Researcher: The target is a bacterial DUF1801 domain-containing protein.

Target sequence: MPMWSSAMVDSVEEFLDDYAPEVRALALGLRALVRKVVPDAAEKLHRPWRTIAYGRTRKFCAIAPHQAWVNLQFHNGATLEDPTGLLEGTGKSMRHVKVTTLADLEDERVATLLRQAAEGAA

Starting minibinder sequence: NPLPEEEQYAIQLALQEIVEDIAEAIAKRGGKKTKKERALIYYLLYSIEKYAPDNPYAQNAANVLRELLQ

Predicted starting complex, target first:
């Protein structure tokens, strides 16, 4: 019988307690944005990677909080159209967007990248 | 001198693609690992502990690799 554990709290919110309030707010804001743009995405907390991952037929993005910022990772980011160069990273396919302010969450380019990534994972 | 956090994180980004490809292949086989996959996991674990033992982002990758061996 679980006592006061996962049944009482959202595991993603519990995981984010490890981070400063401003980082927590950014990560929760990104979580809300992913859910808004891709409501059918399955969410999985990958504790060893310290990421909140999203997938459809395959994984397409993940929220990775750090000490003072949050990265929104795109597993197939190299395939995304990014005319203004918002994506960072040099891996074979993985890219990320660095999110440092709540205003970054209102940037339509982030939602556009999310839509593209989700369509590729359909 | 420890590397700046962003440089330490770059090692996780580089390893994450490789490790996630291995994890996906194992999952598609119901958790069964090939000899090649086991060898690569052990090699990566050895390399992380030898060359980046104090890098918390490299340790994230090591933790995933250890879970895959279970």
């Amino acid at each position: 019988m679980p006592m006061w554990s996962s049944a009482m709290v959202d595991s993603v919110e519990e995981f984010l307690d490890d981070y400063a309030p401003e980082v927590r707010a950014l990560a929760l804001g990104l979580r809300a944005l992913v859910r808004k743009v891709v409501p059918d995405a399955a969410e999985k907390l990958h504790r060893p990677w310290r990421t909140i991952a999203y997938g459809r037929t395959r994984k397409f993005c993940a929220i990775a909080p750090h000490q003072a910022w949050v990265n929104l990772q795109f597993h197939n980011g190299a395939t995304l159209e990014d005319p203004t160069g918002l994506l960072e990273g040099t891996g074979k396919s993985m890219r990320h967007v660095k999110v440092t302010t709540l205003a970054d969450l209102e940037d339509e380019r982030v939602a556009t990248l999310l839509r593209q990534a989700a369509e590729g994972a359909a | 001198n420890p590397l700046p956090e962003e440089e330490q994180y770059a090692i996780q980004l580089a390893l994450q693609e490789i490790v996630e490809d291995i994890a996906e292949a194992i999952a598609k086989r119901g958790g069964k690992k090939t000899k090649k996959e086991r060898a690569l996991i052990y090699y990566l674990l050895y390399s992380i502990e030898k060359y980046a033992p104090d890098n918390p982002y490299a340790q994230n990758a090591a933790n995933v690799l250890r879970e895959l061996l279970q």

All structures and outcomes here are model predictions, not experimental results.

The first variant is Q16H/A61Y/E67F. Binder Q16 hydrogen-bonds to target Q73 and lies against W49 and M94, while binder A61 meets target W49 and E67 grazes P48. How does it fare against the starting design?

Modeller: It is predicted to fare far worse, with no reliable bound arrangement. Losing the glutamine's hydrogen bond or crowding target W49 could be responsible. The start remains the incumbent.

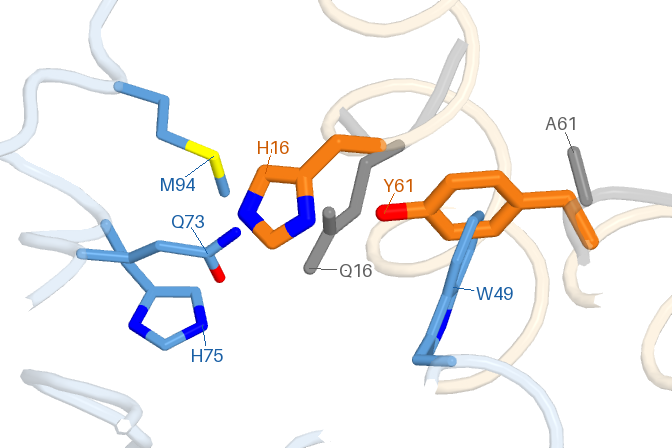
Q16H/A61Y overlaid on the earlier pose, with old side chains gray, new ones orange, and target W49, Q73, H75 and M94 blue. Each close-up shows one of several predicted models, with close polar atoms joined by dashes; some don't hold up in repeat predictions, and the text doesn't count them.

Researcher: In A10E/A61G/V64A, binder A10 has no lasting contact. On helix 3, A61 and V64 touch target W49, and V64 also meets target P48. Does this weaken or strengthen association?

Modeller: It strengthens predicted association and becomes the incumbent. E10 has no stable partner, G61 only brushes target W49, and A64 still rests against it. Binder L15 and N60 now reach W49, and N63 reaches target P48, although binder E20 loses its W49 packing. Smaller side chains may let the helices settle closer, but no substitution is isolated.

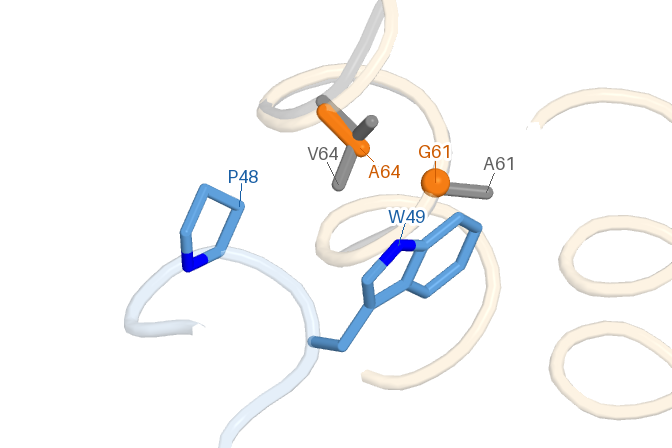
V64A/A61G beside target P48 and W49.

Researcher: Binder E17 hydrogen-bonds to the target backbone at K92, S93 and M94, E20 forms a salt bridge with target K59, and A64 touches target W49. How does binding shift with E17W/E20V/A64I?

Modeller: Predicted binding shifts sharply downward, and no dependable pose emerges. Hydrophobic side chains probably cannot replace carboxylates that pair with a loop backbone and a lysine.

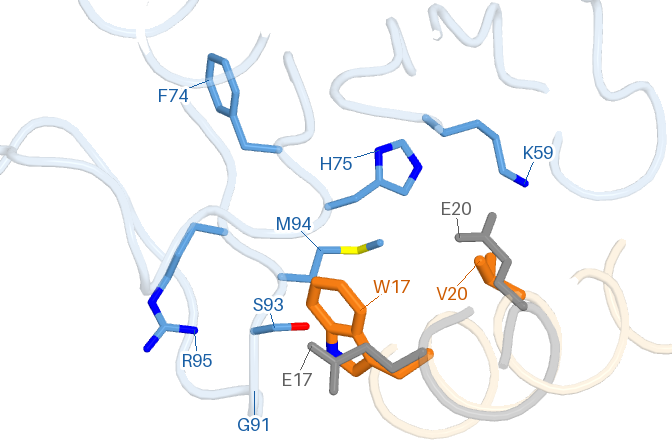
E17W/E20V overlaid on the earlier pose, near target K59, H75, S93 and M94.

Researcher: Q16Y/N60R replaces the glutamine bonded to target Q73 and an asparagine lying against target W49 and R50. Is association weaker or stronger?

Modeller: Weaker, by prediction. Y16 keeps the packing and hydrogen-bonds to target K59 and H75 instead of Q73. R60 keeps its neighbours but brings positive charge close to target R50. That repulsion or the lost bond may outweigh the new contacts.

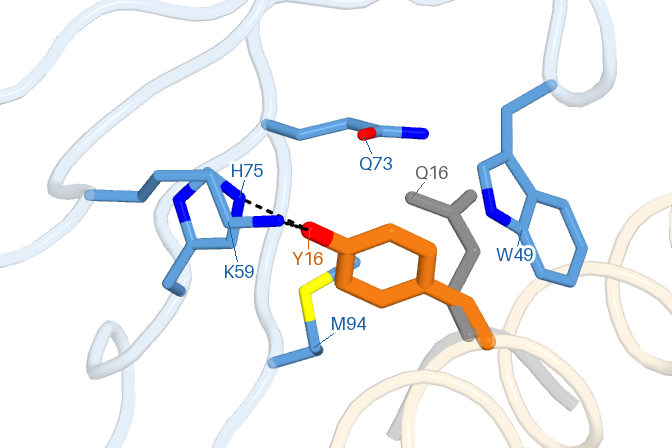
Q16Y among target W49, K59, Q73, H75 and M94.

Researcher: Binder E6 rests on target W69 and pairs with K98, while binder L15 and Q16 both touch target W49. How does E6D/L15M/Q16L fare?

Modeller: Far worse in the prediction, without a trustworthy placement. Leucine cannot hydrogen-bond to target Q73, and the shorter aspartate may reach K98 poorly.

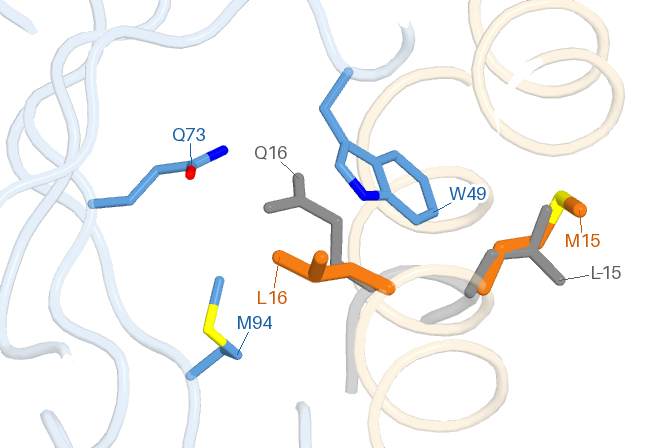
Q16L/L15M near target W49, Q73 and M94.

Researcher: Y9H changes a helix 1 tyrosine that leans on target H66 and hydrogen-bonds to Q73. Does it weaken or strengthen association?

Modeller: It weakens the modelled association. H9 still meets target H66 but lacks the Q73 bond, and binder N63 loses target P48. Histidine is probably too short to reach where the tyrosine hydroxyl does.

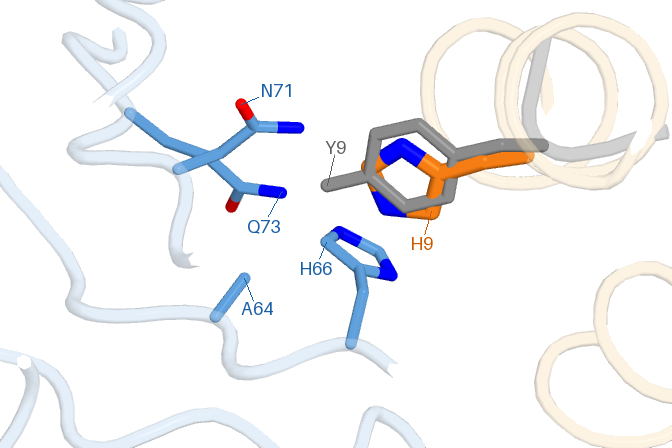
Y9H beside target A64, H66, N71 and Q73.

Researcher: Q16L/E17W replaces the side chains bonded to target Q73 and the K92–M94 backbone. How does binding shift, if at all?

Modeller: Computed binding falls steeply, leaving the pose uncertain. Neither replacement can accept those hydrogen bonds, a likely cause, though their separate costs are unknown.

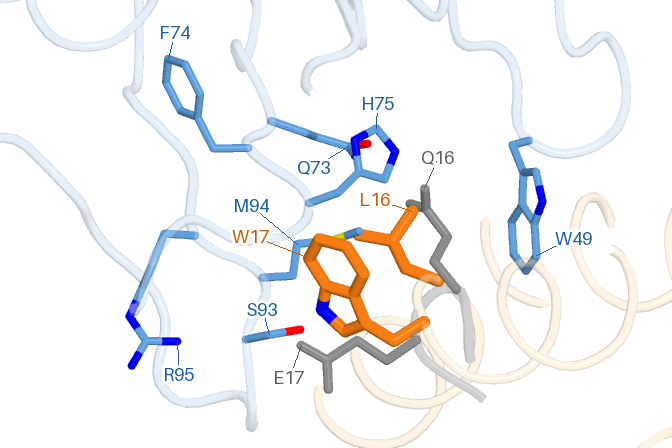
E17W/Q16L overlaid on the earlier pose, near target W49, Q73, S93 and M94.

Researcher: Binder E6 pairs with target K98, Q16 bonds to target Q73, and N60 touches target W49 and R50. How does E6Y/Q16I/N60V compare with the incumbent?

Modeller: It is predicted to do far worse, with no convincing docked structure. Removing both the charge at 6 and the amide at 16 plausibly leaves polar target groups unpartnered.

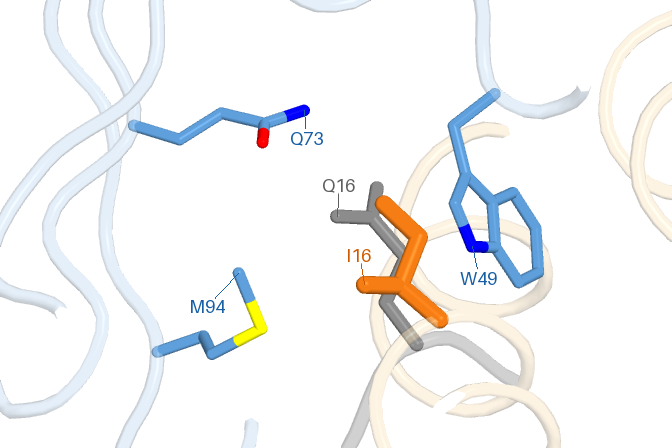
Q16I near target W49, Q73 and M94.

Researcher: L13, on binder helix 1, only skims target Q73, M94 and H96. Does L13V weaken or strengthen association?

Modeller: It strengthens predicted association, making a new incumbent. V13 nestles against target M94, binder Y9 adds packing with target Q73, and binder E10 hydrogen-bonds to the side chain and backbone of target T90. The shorter side chain seems to let its neighbours fit more closely.

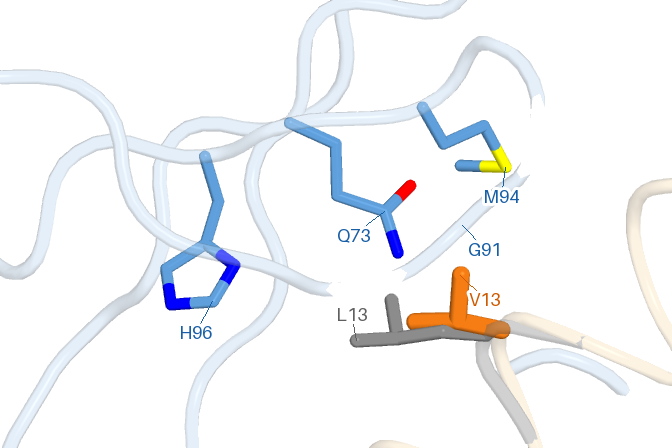
L13V facing target Q73, G91, M94 and H96.

Researcher: Binder V13 touches target M94, while R38 and S47 on helix 2 have no persistent target contact. Which way does binding move with V13L/R38K/S47T?

Modeller: Downward, in the prediction. L13 again makes only glancing contact, and K38 and T47 find no partner. Binder E5 and E10 lose bonds to the target backbone, and Y9 loses its packing with target Q73. Given the L13V result, leucine is the likeliest cause.

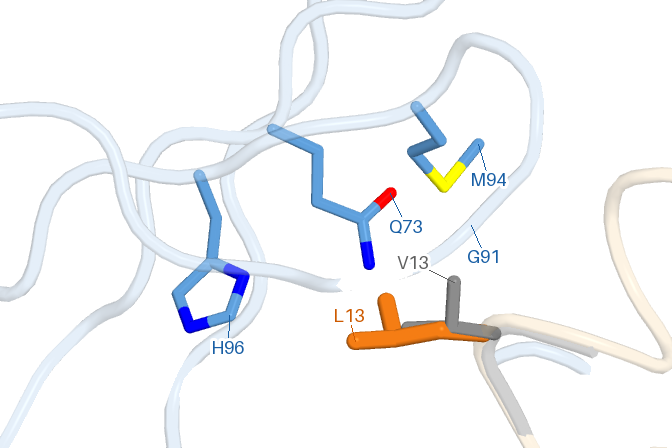
V13L facing target Q73, G91, M94 and H96.

Researcher: E6F/E20I replaces the glutamates paired with target K98 and K59. How does it fare?

Modeller: Far worse, as modelled. F6 holds no stable contact, I20 merely grazes target H75, and binder E5 loses its hold on target Q67. The lost salt bridges probably help secure helix 1 at both ends of the interface.

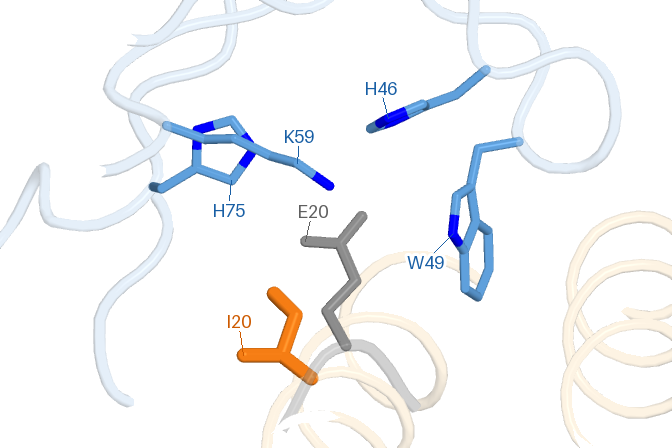
E20I near target H46, W49, K59 and H75.

Researcher: Binder Q16 bonds to target Q73, E20 pairs with target K59, and N60 lies against target W49 and R50. Does Q16L/E20W/N60W strengthen or weaken association?

Modeller: It greatly weakens predicted association, and no pose is credible. Lost polar partners, the bulk of the tryptophans, or both could explain it.

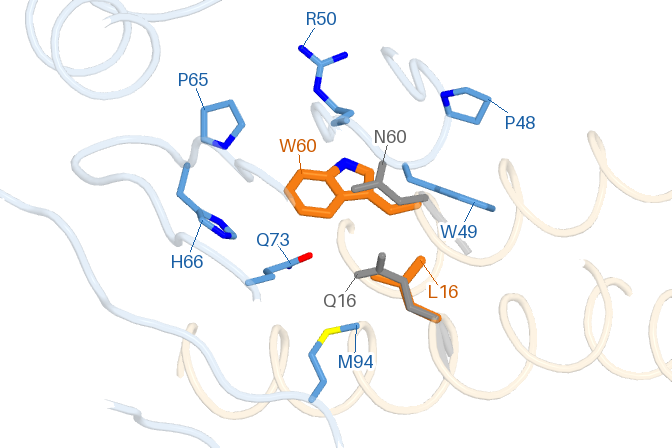
N60W/Q16L near target P48, W49, R50, Q73 and M94.

Researcher: Binder L15 and A64 touch target W49, and E17 holds the target's K92–M94 backbone. How does binding shift with L15V/E17L/A64M?

Modeller: It is predicted to drop a long way, with no well-defined complex. Leucine cannot hydrogen-bond to that loop, and the other substitutions may spoil the fit around target W49.

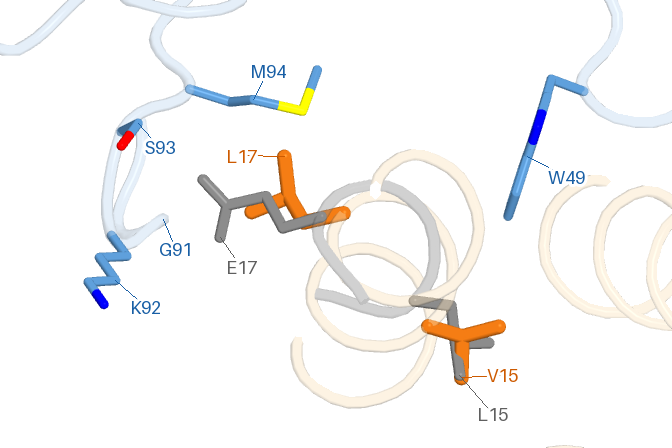
E17L/L15V overlaid on the earlier pose, near target W49, G91, K92, S93 and M94.

Researcher: Binder Y9 now contacts target H66, N71 and Q73, hydrogen-bonding to the last. How does Y9Q fare?

Modeller: The prediction is far worse. Q9 touches target H66 and bonds to N71 instead of Q73. Binder Q16 also loses its Q73 bond, and N60 leaves target W49, suggesting that the tyrosine helps seat the wider interface.

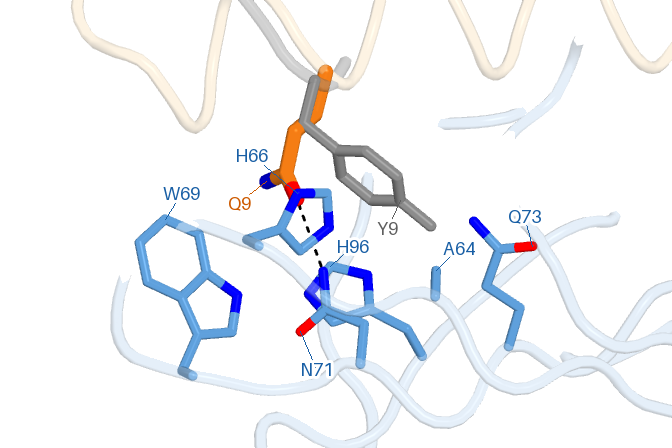
Y9Q among target H66, W69, N71 and Q73.

Researcher: Binder E20 forms the salt bridge with target K59, and R38 has no regular target partner. Does E20D/R38L weaken or strengthen association?

Modeller: It strengthens computed association and takes over as incumbent. D20 keeps the salt bridge, L38 makes no lasting contact, and E10 loses its bond to the backbone of target T90. These contacts don't explain the gain, and neither substitution can be credited alone.

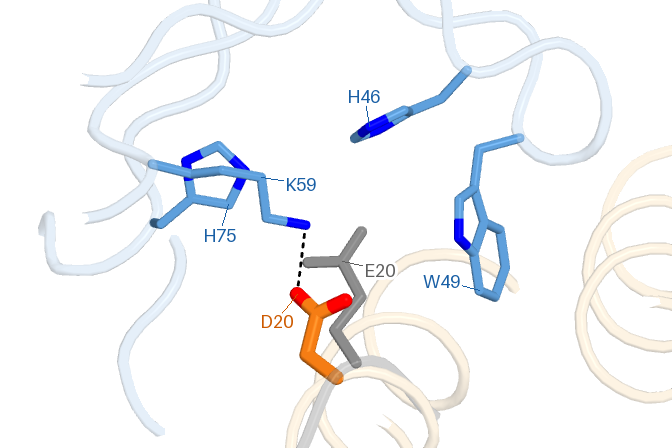
E20D near target H46, W49, K59 and H75.

Researcher: In this incumbent, Y9 lies against target H66 and N71 and bonds to Q73. Does Y9N shift binding?

Modeller: It shifts predicted binding downward. N9 retains only the contact with target H66. Asparagine can form hydrogen bonds, but apparently lacks the reach here.

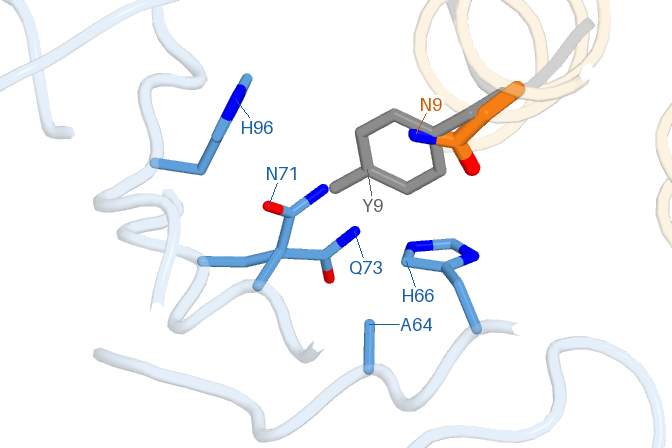
Y9N beside target H66, N71, Q73 and H96.

Researcher: E10A/D20E/G61A restores starting residues. Binder E10 bonds to target T90, D20 pairs with target K59, and G61 brushes target W49. How does it fare?

Modeller: Worse, by prediction. A10 loses the T90 bond, E20 keeps the salt bridge, and A61 presses on W49. Binder L15 loses target W49, and Q16 its bond to target Q73. The added methyl at 61 may displace neighbouring contacts, but the effects cannot be separated.

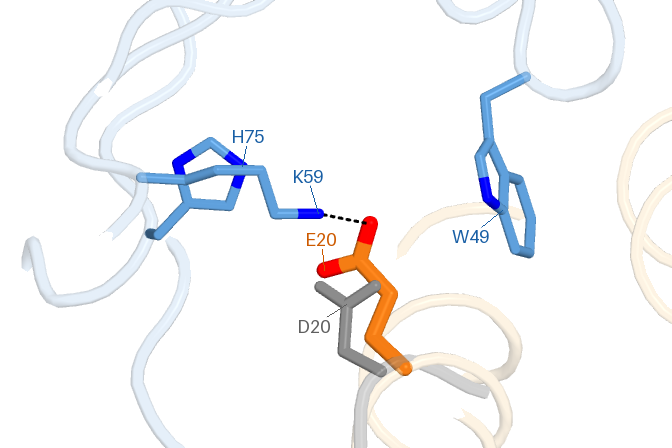
D20E near target W49, K59 and H75.

Researcher: With binder Y9 still touching target H66 and N71 and bonded to Q73, does Y9Q weaken or strengthen this incumbent's association?

Modeller: It weakens the predicted association, though less severely than before. Q9 again touches target H66 and bonds to N71, while binder N60 loses target R50. The amide appears to be a poor substitute for the ring and its hydroxyl.

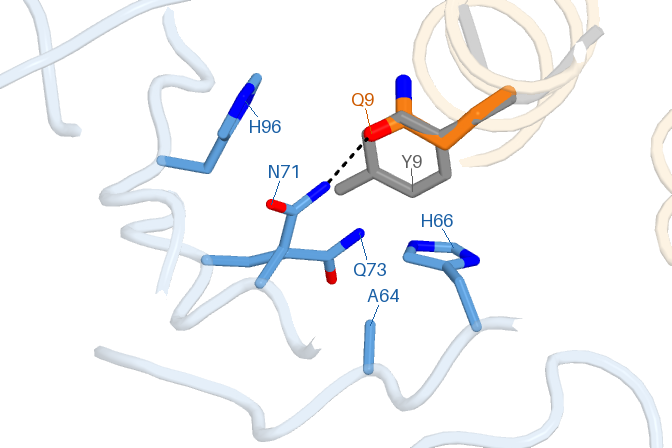
Y9Q beside target H66, N71, Q73 and H96.

Researcher: Which design is best overall?

Modeller: The one carrying A10E/L13V/E20D/R38L/A61G/V64A. It is predicted to be far better than the start, with a confidently modelled interface.

Final sequence: NPLPEEEQYEIQVALQEIVDDIAEAIAKRGGKKTKKELALIYYLLYSIEKYAPDNPYAQNGANALRELLQ

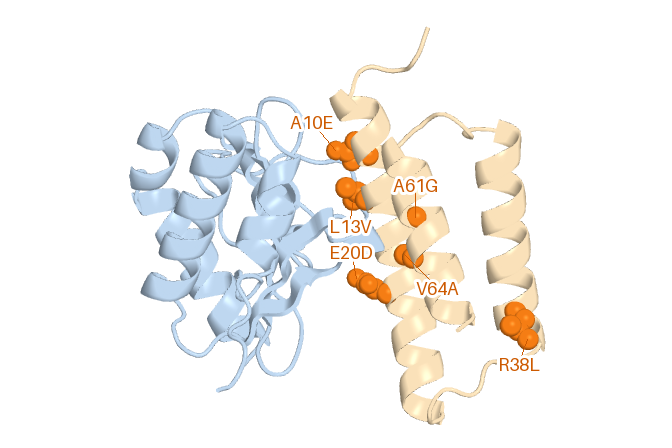
The whole final complex, with the target pale blue, the binder pale orange, and side chains that differ from the start as orange spheres.

Researcher: What does this target want from a binder?

Modeller: The predictions favor a largely polar face on helix 1. Tyrosine at 9 reaches target H66, N71 and Q73, and outperforms histidine, asparagine and glutamine. They also favor glutamine at 16 for target Q73, glutamate at 17 for the target's K92–M94 backbone, glutamate at 6 for target K98, and an acid at 20 for target K59, though those positions change only in combinations. Binder E5, E10 and Y57 add hydrogen bonds to target Q67, T90 and H66, respectively.

Elsewhere they favor compact side chains: valine over leucine at 13, against target M94, and, less certainly, glycine at 61 and alanine at 64. Target W49 then sits among binder Q12, L15, Q16, V19, N60 and A64. They disfavor replacing the polar anchors with hydrophobic residues, and suggest avoiding extra bulk around target W49 or positive charge beside target R50.